# Shaping a minibinder against arsenate reductase ArsC

The target is ArsC from Shewanella, an enzyme that reduces arsenate to arsenite. The binding site spans its N-terminal helix, parts of other helices, a strand and the surrounding loops.

Target sequence: MAAIEQYVELTPDFNVLFLCTHNACRSILAEAIARQLALGLPLTFMSAGSAPSGKVHPMTLKHLQQHGYSTAGLHSKSWEALADFSPDLVITVCDSAAGETCPLWLGNTPKLHWGLPDPSQLNVEDQDVLFFKIIRLLEGRIGALLRVDLKAEPRVLSAALQQIVLAHPLVD

Starting binder, 71 residues: MSKVVKDYKDFFAKAFERFPPEKREEPKKIFLDYLEDYLEKNKDKYSIGKLRDKAYVEMNRAFRYLLKEFN

A model of the two together, with the target as the first chain:
């Protein structure tokens, strides 16, 4: 107990925020997948919305569970509720290519855009196919993120982060 | 509270496969005792949502410690 508490207090993490408007589907998928894949690594993953729905979409929970991901700790929340979480990286997941407006995180924090289609706008059968594609895509992108040397020189780090979406595009 | 404990037990169940089979039980017990103690000490300090996020941060770091100490 005491040794664990001392280790936890002394060990800083690299903080990642997945951001969208509603924090009910895409950003929740990213958070849940990242938390599980990064378990035991010095990274912390959170998600938030600029206008949160207040509820994680039931289909989000269903697909996470079906693909072997825990839904523990997942809830829909405002970026304001994370006032004491200081992100080192912000990743927006809204679909800017389809015209969806993305929340803007202000300040000097590095930002990436991992645009994802919104499966909640589809009928149920098409949702299942799109959820599967999104989960696989996020697994690839998060896996690549976890291999990045976060202690690299800023220009090297920025270049490596920018390559993730190019290496893991959304495909049909 | 017991649902959160159950969900985190399930969340971490696969992760203890990273320990050799003969060495899993001790770190798993230490982990679950730590989780229950953390939740009990902090249940009145935060909203339920914030408690869940705080517990995630705490337990991810605790798991990293156990992986180093018992692997």
């Amino acid at each position: 107990m005491a040794a664990i508490e001392q280790y936890v207090e002394l060990t800083p993490d690299f903080n990642v925020l997945f951001l969208c408007t509603h924090n009910a589907c895409r950003s929740i998928l990213a958070e849940a997948i990242a938390r599980q894949l990064a378990l035991g690594l010095p990274l912390t993953f959170m998600s938030a919305g600029s206008a949160p729905s207040g509820k994680v979409h039931p289909m989000t929970l269903k697909h996470l569970q079906q693909h072997g991901y825990s839904t523990a700790g997942l809830h829909s929340k405002s970026w304001e509720a994370l006032a004491d979480f200081s992100p080192d990286l912000v990743i927006t997941v809204c679909d800017s290519a389809a015209g969806e407006t993305c929340p803007l995180w202000l300040g000097n924090t590095p930002k990436l855009h991992w645009g994802l289609p919104d499966p909640s706008q589809l009928n149920v059968e098409d949702q299942d196919v799109l959820f599967f594609k999104i989960i696989r895509l996020l697994e690839g992108r998060i896996g690549a993120l976890l291999r990045v040397d976060l202690k690299a020189e800023p220009r090297v780090l920025s270049a490596a982060l920018q390559q993730i979406v190019l290496a893991h595009p959304l495909v049909d | 509270m017991s649902k959160v404990v159950k969900d985190y037990k399930d969340f971490f169940a696969k992760a203890f496969e990273r320990f050799p089979p003969e060495k899993r039980e001790e770190p798993k017990k230490i982990f679950l005792d730590y989780l229950e103690d953390y939740l009990e000490k902090n249940k009145d300090k935060y909203s339920i949502g914030k408690l869940r996020d705080k517990a995630y941060v705490e337990m991810n770091r605790a798991f990293r410690y156990l992986l180093k100490e018992f692997n």

Helix 3 of the binder supplies most of the interface, while helix 1 lies near target R35, L39 and A72, and helix 2 meets the target's N-terminus. Every complex described here is a computed model, and every outcome is a prediction rather than a measurement.

## Candidate 1: K54→Y

Binder K54, in helix 3, forms a salt bridge with target D84. What happens when an uncharged tyrosine takes its place?

Result: The candidate ranks about level with the start, and K54 stays. Tyrosine hydrogen-bonds to D84, so one polar contact may simply substitute for another.

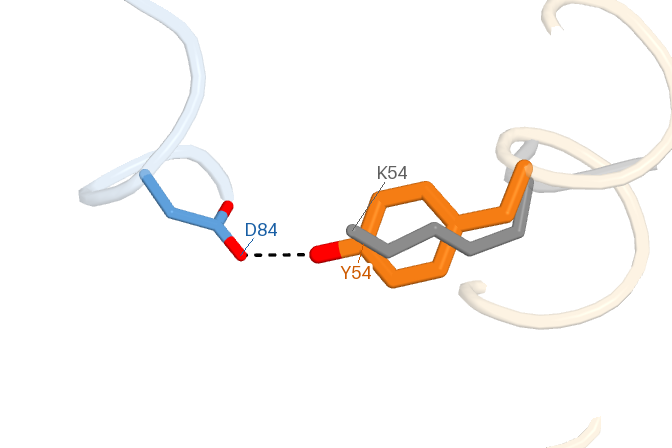
K54→Y beside target D84, with the old side chain gray, the new one orange and target residues blue. Each close-up shows one of several predicted models, with close polar atoms joined by dashes; the text goes by what most predictions agree on, which may be fewer bonds.

## Candidate 2: A62→V

Binder A62, in helix 3, only grazes target I4 and V8. Does a larger nonpolar group make a difference?

Result: Predicted binding is essentially unchanged, so alanine remains. Valine rests against I4, but the added contact apparently counts for little.

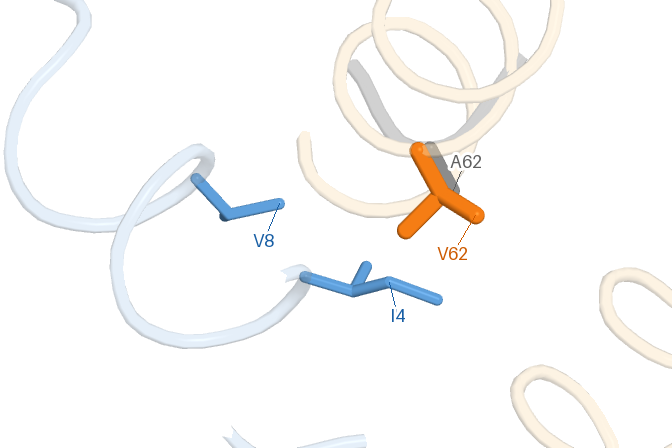
A62→V with target I4 and V8.

## Candidate 3: R61→K

In helix 3, binder R61 touches target V8, hydrogen-bonds to the backbones of V8 and T11, and pairs with D13. How does lysine compare?

Result: It ranks about the same, and R61 is retained. Lysine loses the salt bridge and the V8 hydrogen bond, yet still touches V8 and D13 and bonds to T11, which seems sufficient.

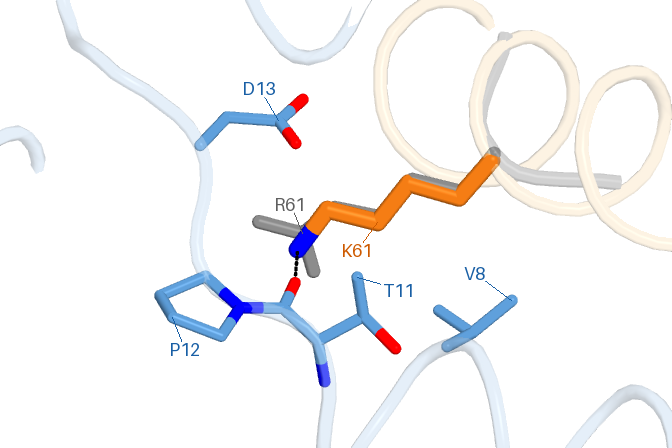
R61→K with target V8, T11, P12 and D13.

## Candidate 4: K50→R

Binder K50, early in helix 3, scarcely reaches target H75 and D84. What does arginine do with the same charge?

Result: The edit is predicted to improve binding and is carried forward. R50 forms a salt bridge with D84 and a hydrogen bond to the backbone of target A81. Closer engagement of this acidic edge is a plausible reason.

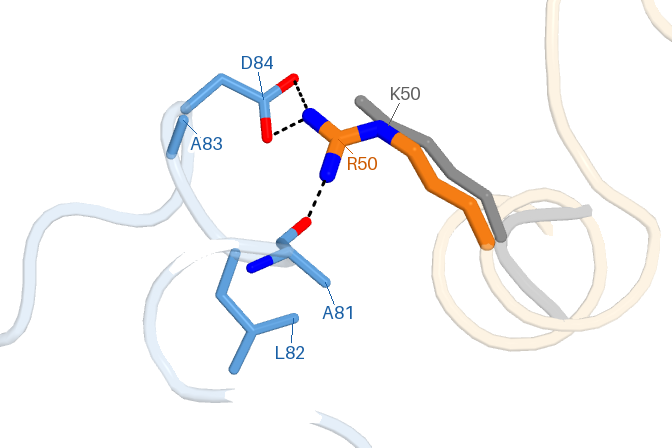
K50→R with target A81, L82, A83 and D84.

## Candidate 5: D53→L

Binder D53, in helix 3, pairs with target R35, hydrogen-bonds to H75 and touches M46, while sitting near the like charge of E31. How does a nonpolar leucine fare here?

Result: It ranks far lower than the best design so far and is dropped. Leucine touches target M46, H75, K77, A81 and L82, but loses the salt bridge and hydrogen bond. Those probably outweigh both the extra packing and any relief from repulsion.

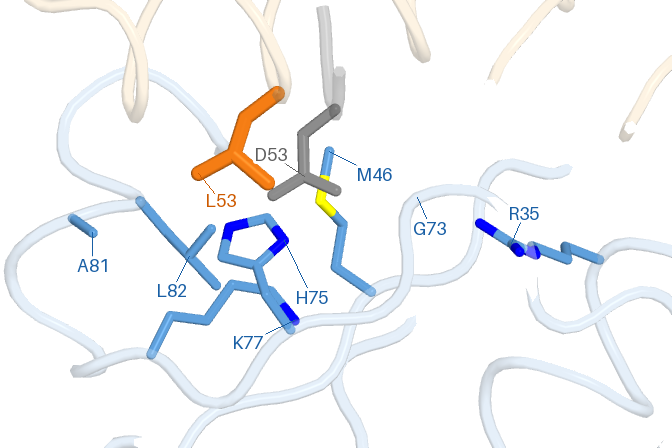
D53→L with target residues including R35, M46, H75 and K77.

## Candidate 6: Y65→V

Binder Y65, late in helix 3, lies across target A3, I4 and Y7. What follows from trading its ring for a small branched group?

Result: The trade is expected to hurt, so Y65 stays. Valine keeps I4 and Y7 but misses A3, and binder K68 loses touch with target Y7. The smaller side chain likely covers too little of this helix.

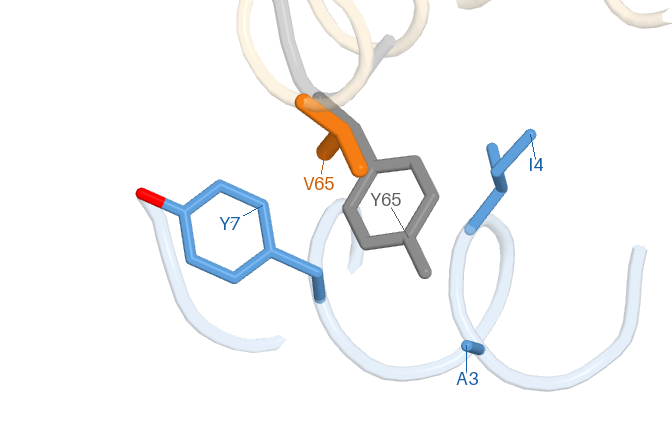
Y65→V with target A3, I4 and Y7.

## Candidate 7: R61→P

Binder R61 now lies against target V8 and D13, bonding to the backbone of the first and pairing with the charge of the second. What does proline do here?

Result: Proline is predicted to destabilize the complex and is not kept. It touches only V8. Unlike arginine or lysine, it cannot donate a hydrogen bond, and it may also strain helix 3.

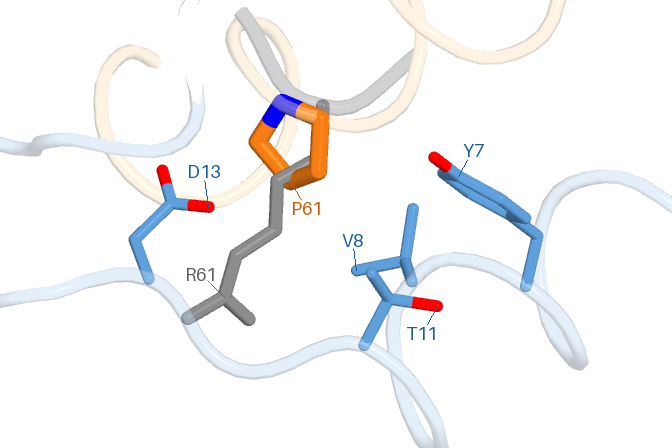
R61→P with target Y7, V8, T11 and D13.

## Candidate 8: Y65→L

Binder Y65 still covers target A3, I4 and Y7. How does leucine, a longer aliphatic group than valine, compare with the ring?

Result: This edit is predicted to impair binding greatly, and tyrosine remains. Leucine also reaches I4 and Y7 but not A3, while target Y7 loses its hydrogen bond with binder R64 and its contact with binder K68. The broad ring may both cover the patch and position its neighbors.

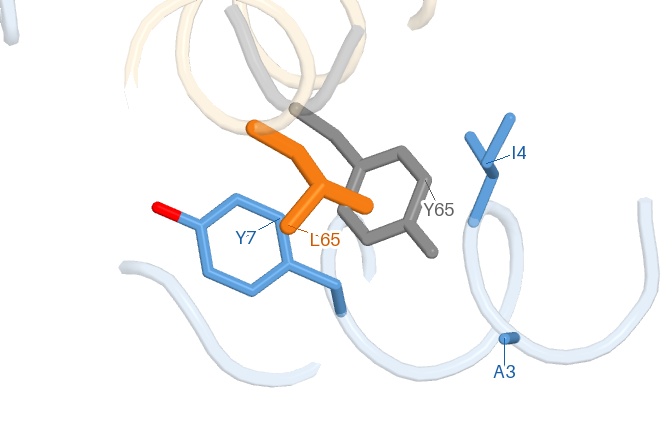
Y65→L with target A3, I4 and Y7.

## Candidate 9: F11→Y

Binder F11, in helix 1, nestles among target R35, Q36, L39 and S70. What does adding a hydroxyl change?

Result: The candidate ranks lower and is set aside. Tyrosine touches target S70 and A72 but leaves R35, Q36 and L39, suggesting that the longer, more polar ring cannot settle in the same place.

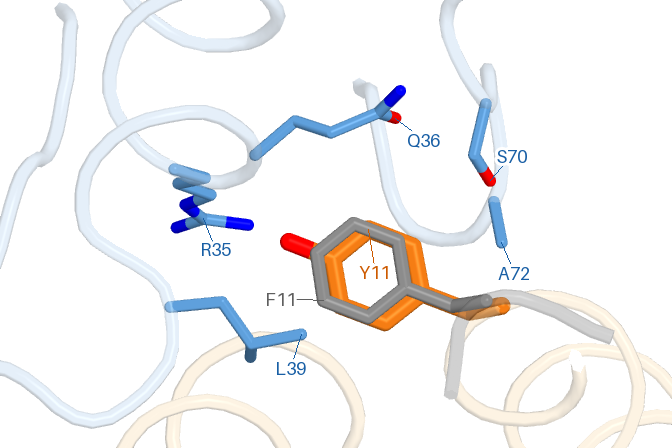
F11→Y with target R35, Q36, L39, S70 and A72.

## Candidate 10: R64→L

Binder R64, in helix 3, runs along target G40, L41 and P42, pairs with D13, and hydrogen-bonds to Y7 and the L41 backbone. What if it becomes leucine?

Result: Predicted binding is impaired, so R64 stays. Leucine touches Y7, G40 and P42 without any polar bonds, and binder N60 loses its bonds to the target G40 and L41 backbones. This loop probably needs hydrogen-bond donors as well as bulk.

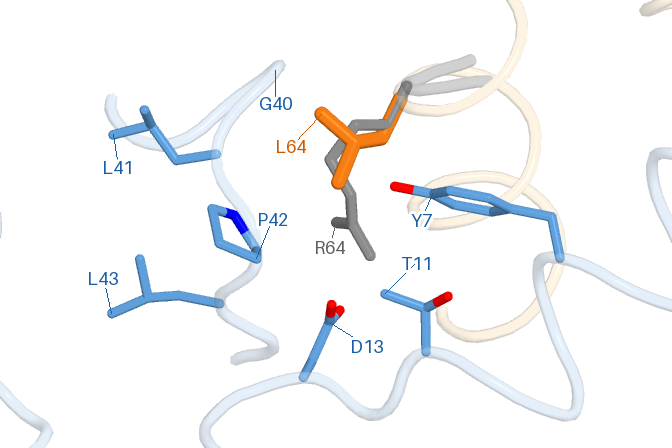
R64→L with target residues including Y7, D13, G40, L41 and P42.

## Candidate 11: L39→V

The binder's own L39, in helix 2, has no lasting contact with the target. What comes of shortening it to valine?

Result: The edit is expected to help and joins R50 in the best design so far. Valine makes no steady contact either. Elsewhere, binder L66 meets target I4, and binder K41 loses a salt bridge to target E5. The helices may settle differently, but the contacts do not clearly explain the gain.

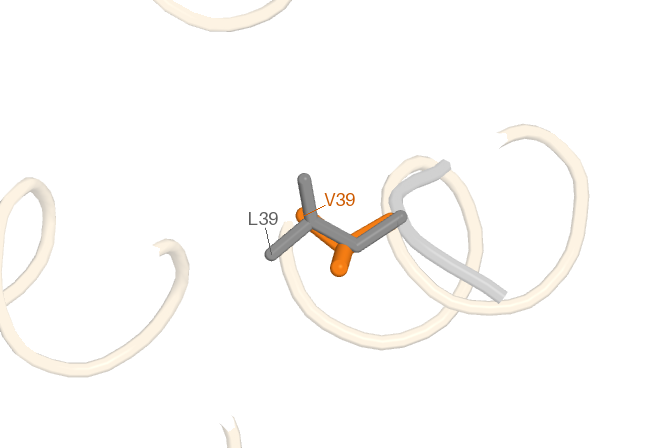
Binder edit L39→V, with no target residue close enough to be drawn.

## Candidate 12: E58→K

Binder E58, in helix 3, leans on target V8. What is the effect of reversing its charge?

Result: The ranking hardly moves, and E58 is kept. Lysine still touches V8 and adds a salt bridge to target E9. Charge pairs at a surface compete with water, which may limit their value.

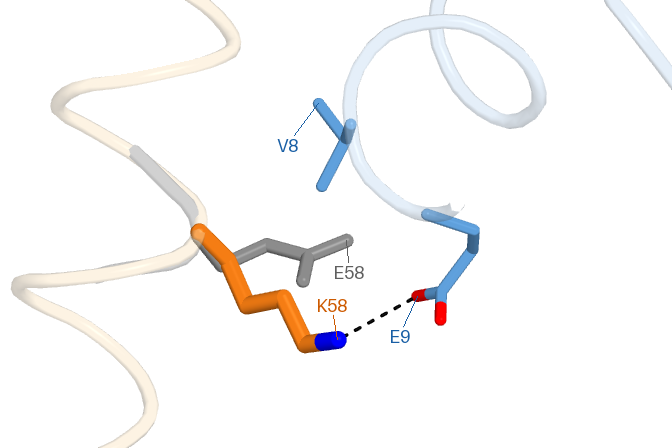
E58→K with target V8 and E9.

## Candidate 13: F11→M

The ring of binder F11 contacts target R35, Q36, L39 and S70. How does a flexible methionine fare in its place?

Result: Methionine is predicted to stabilize the complex and is carried forward. It touches target R35, S70 and A72, and its backbone hydrogen-bonds to Q36. Like tyrosine, it gives up target L39 and gains A72, so its advantage may come from bending to keep R35 and Q36 engaged.

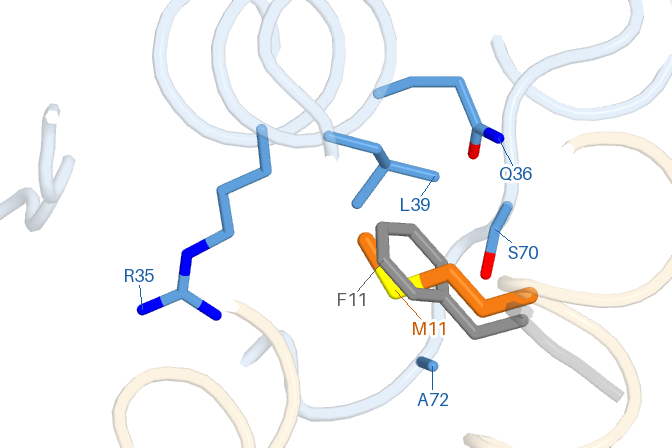
F11→M with target R35, Q36, L39, S70 and A72.

## Candidate 14: G49→N

Binder G49, early in helix 3, hydrogen-bonds through its backbone to target H75. What happens when it gains an asparagine side chain?

Result: The edit is expected neither to help nor to hurt, and glycine stays. Asparagine rests against H75 in place of the backbone bond, perhaps an even exchange.

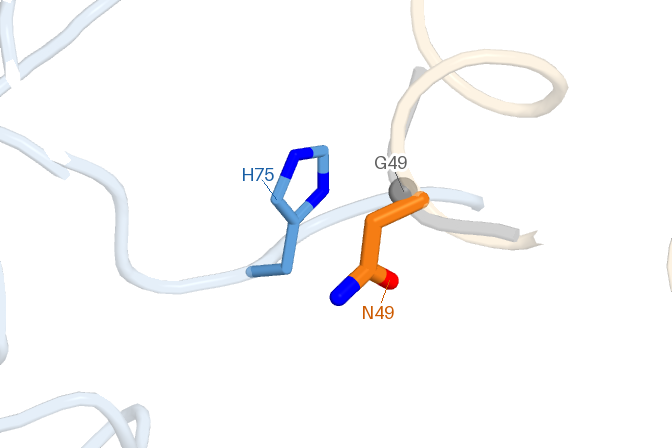
G49→N with target H75.

## Candidate 15: A62→V

In the best design so far, binder A62 already touches target I4. How does valine rank in this setting?

Result: It again ranks about level, so A62 remains. Valine touches the same I4, and its extra bulk appears to add little.

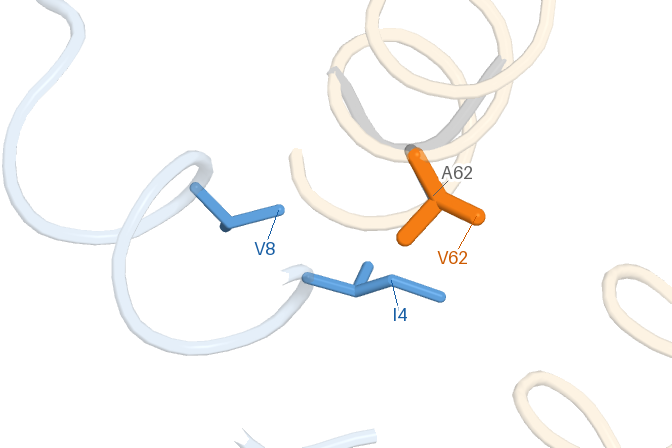
A62→V with target I4 and V8.

## Candidate 16: R50→K

Binder R50 now holds its salt bridge to target D84 without the bond to A81. What does a return to lysine do?

Result: Predicted binding is about the same, and R50 is retained. Lysine now pairs with D84 too, which it does not in the starting design. Making that contact may matter more than which basic residue makes it.

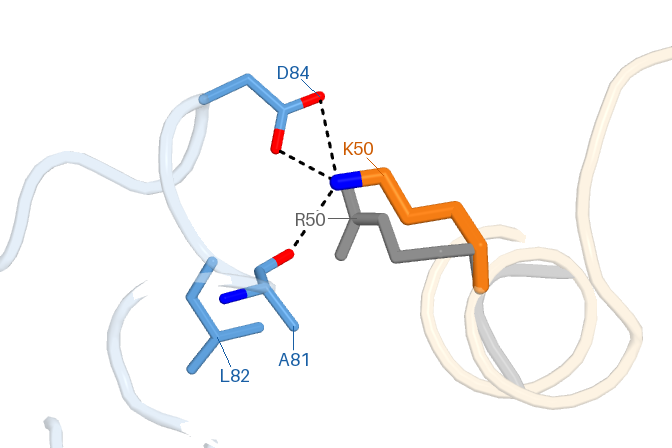
R50→K with target A81, L82 and D84.

## The final design: F11→M + L39→V + K50→R

Candidate 13 is the best overall. It ranks far higher than the start, and its interface is predicted with confidence.

Final sequence: MSKVVKDYKDMFAKAFERFPPEKREEPKKIFLDYLEDYVEKNKDKYSIGRLRDKAYVEMNRAFRYLLKEFN

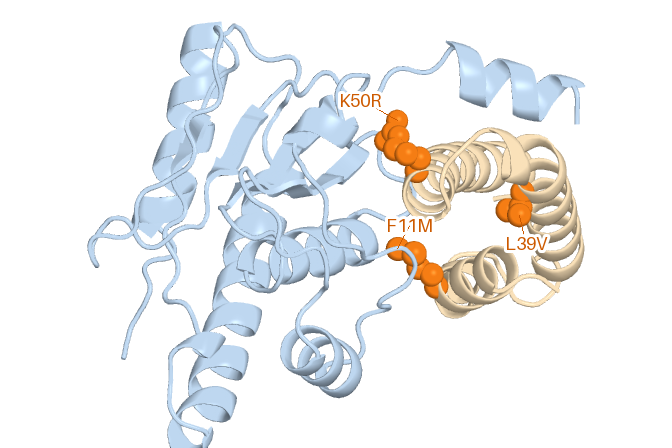
The final complex, with the target pale blue, the binder pale orange and the side chains from F11→M + L39→V + K50→R as orange spheres.

## What ArsC wants from a binder

The predictions favor a helix 3 with well-placed polar groups: aspartate at binder position 53 for target R35 and H75, and arginine at 64 for target Y7, D13 and the loop around L41. Binder positions 61 and 50 suit long basic side chains, facing target V8 and D13 and target D84, respectively. Tyrosine is preferred at binder position 65, across the target's N-terminal helix. Binder Y56 and N60 also bond to the target backbone, though no candidate tests them.

Outside helix 3, the models prefer flexible methionine at binder position 11 and, for unclear reasons, valine at 39. They disfavor leucine at 53 or 64, valine or leucine at 65, proline at 61 and tyrosine at 11. The edits tried at 49, 54, 58 and 62 make little difference, so a new contact alone is no assurance of better predicted binding.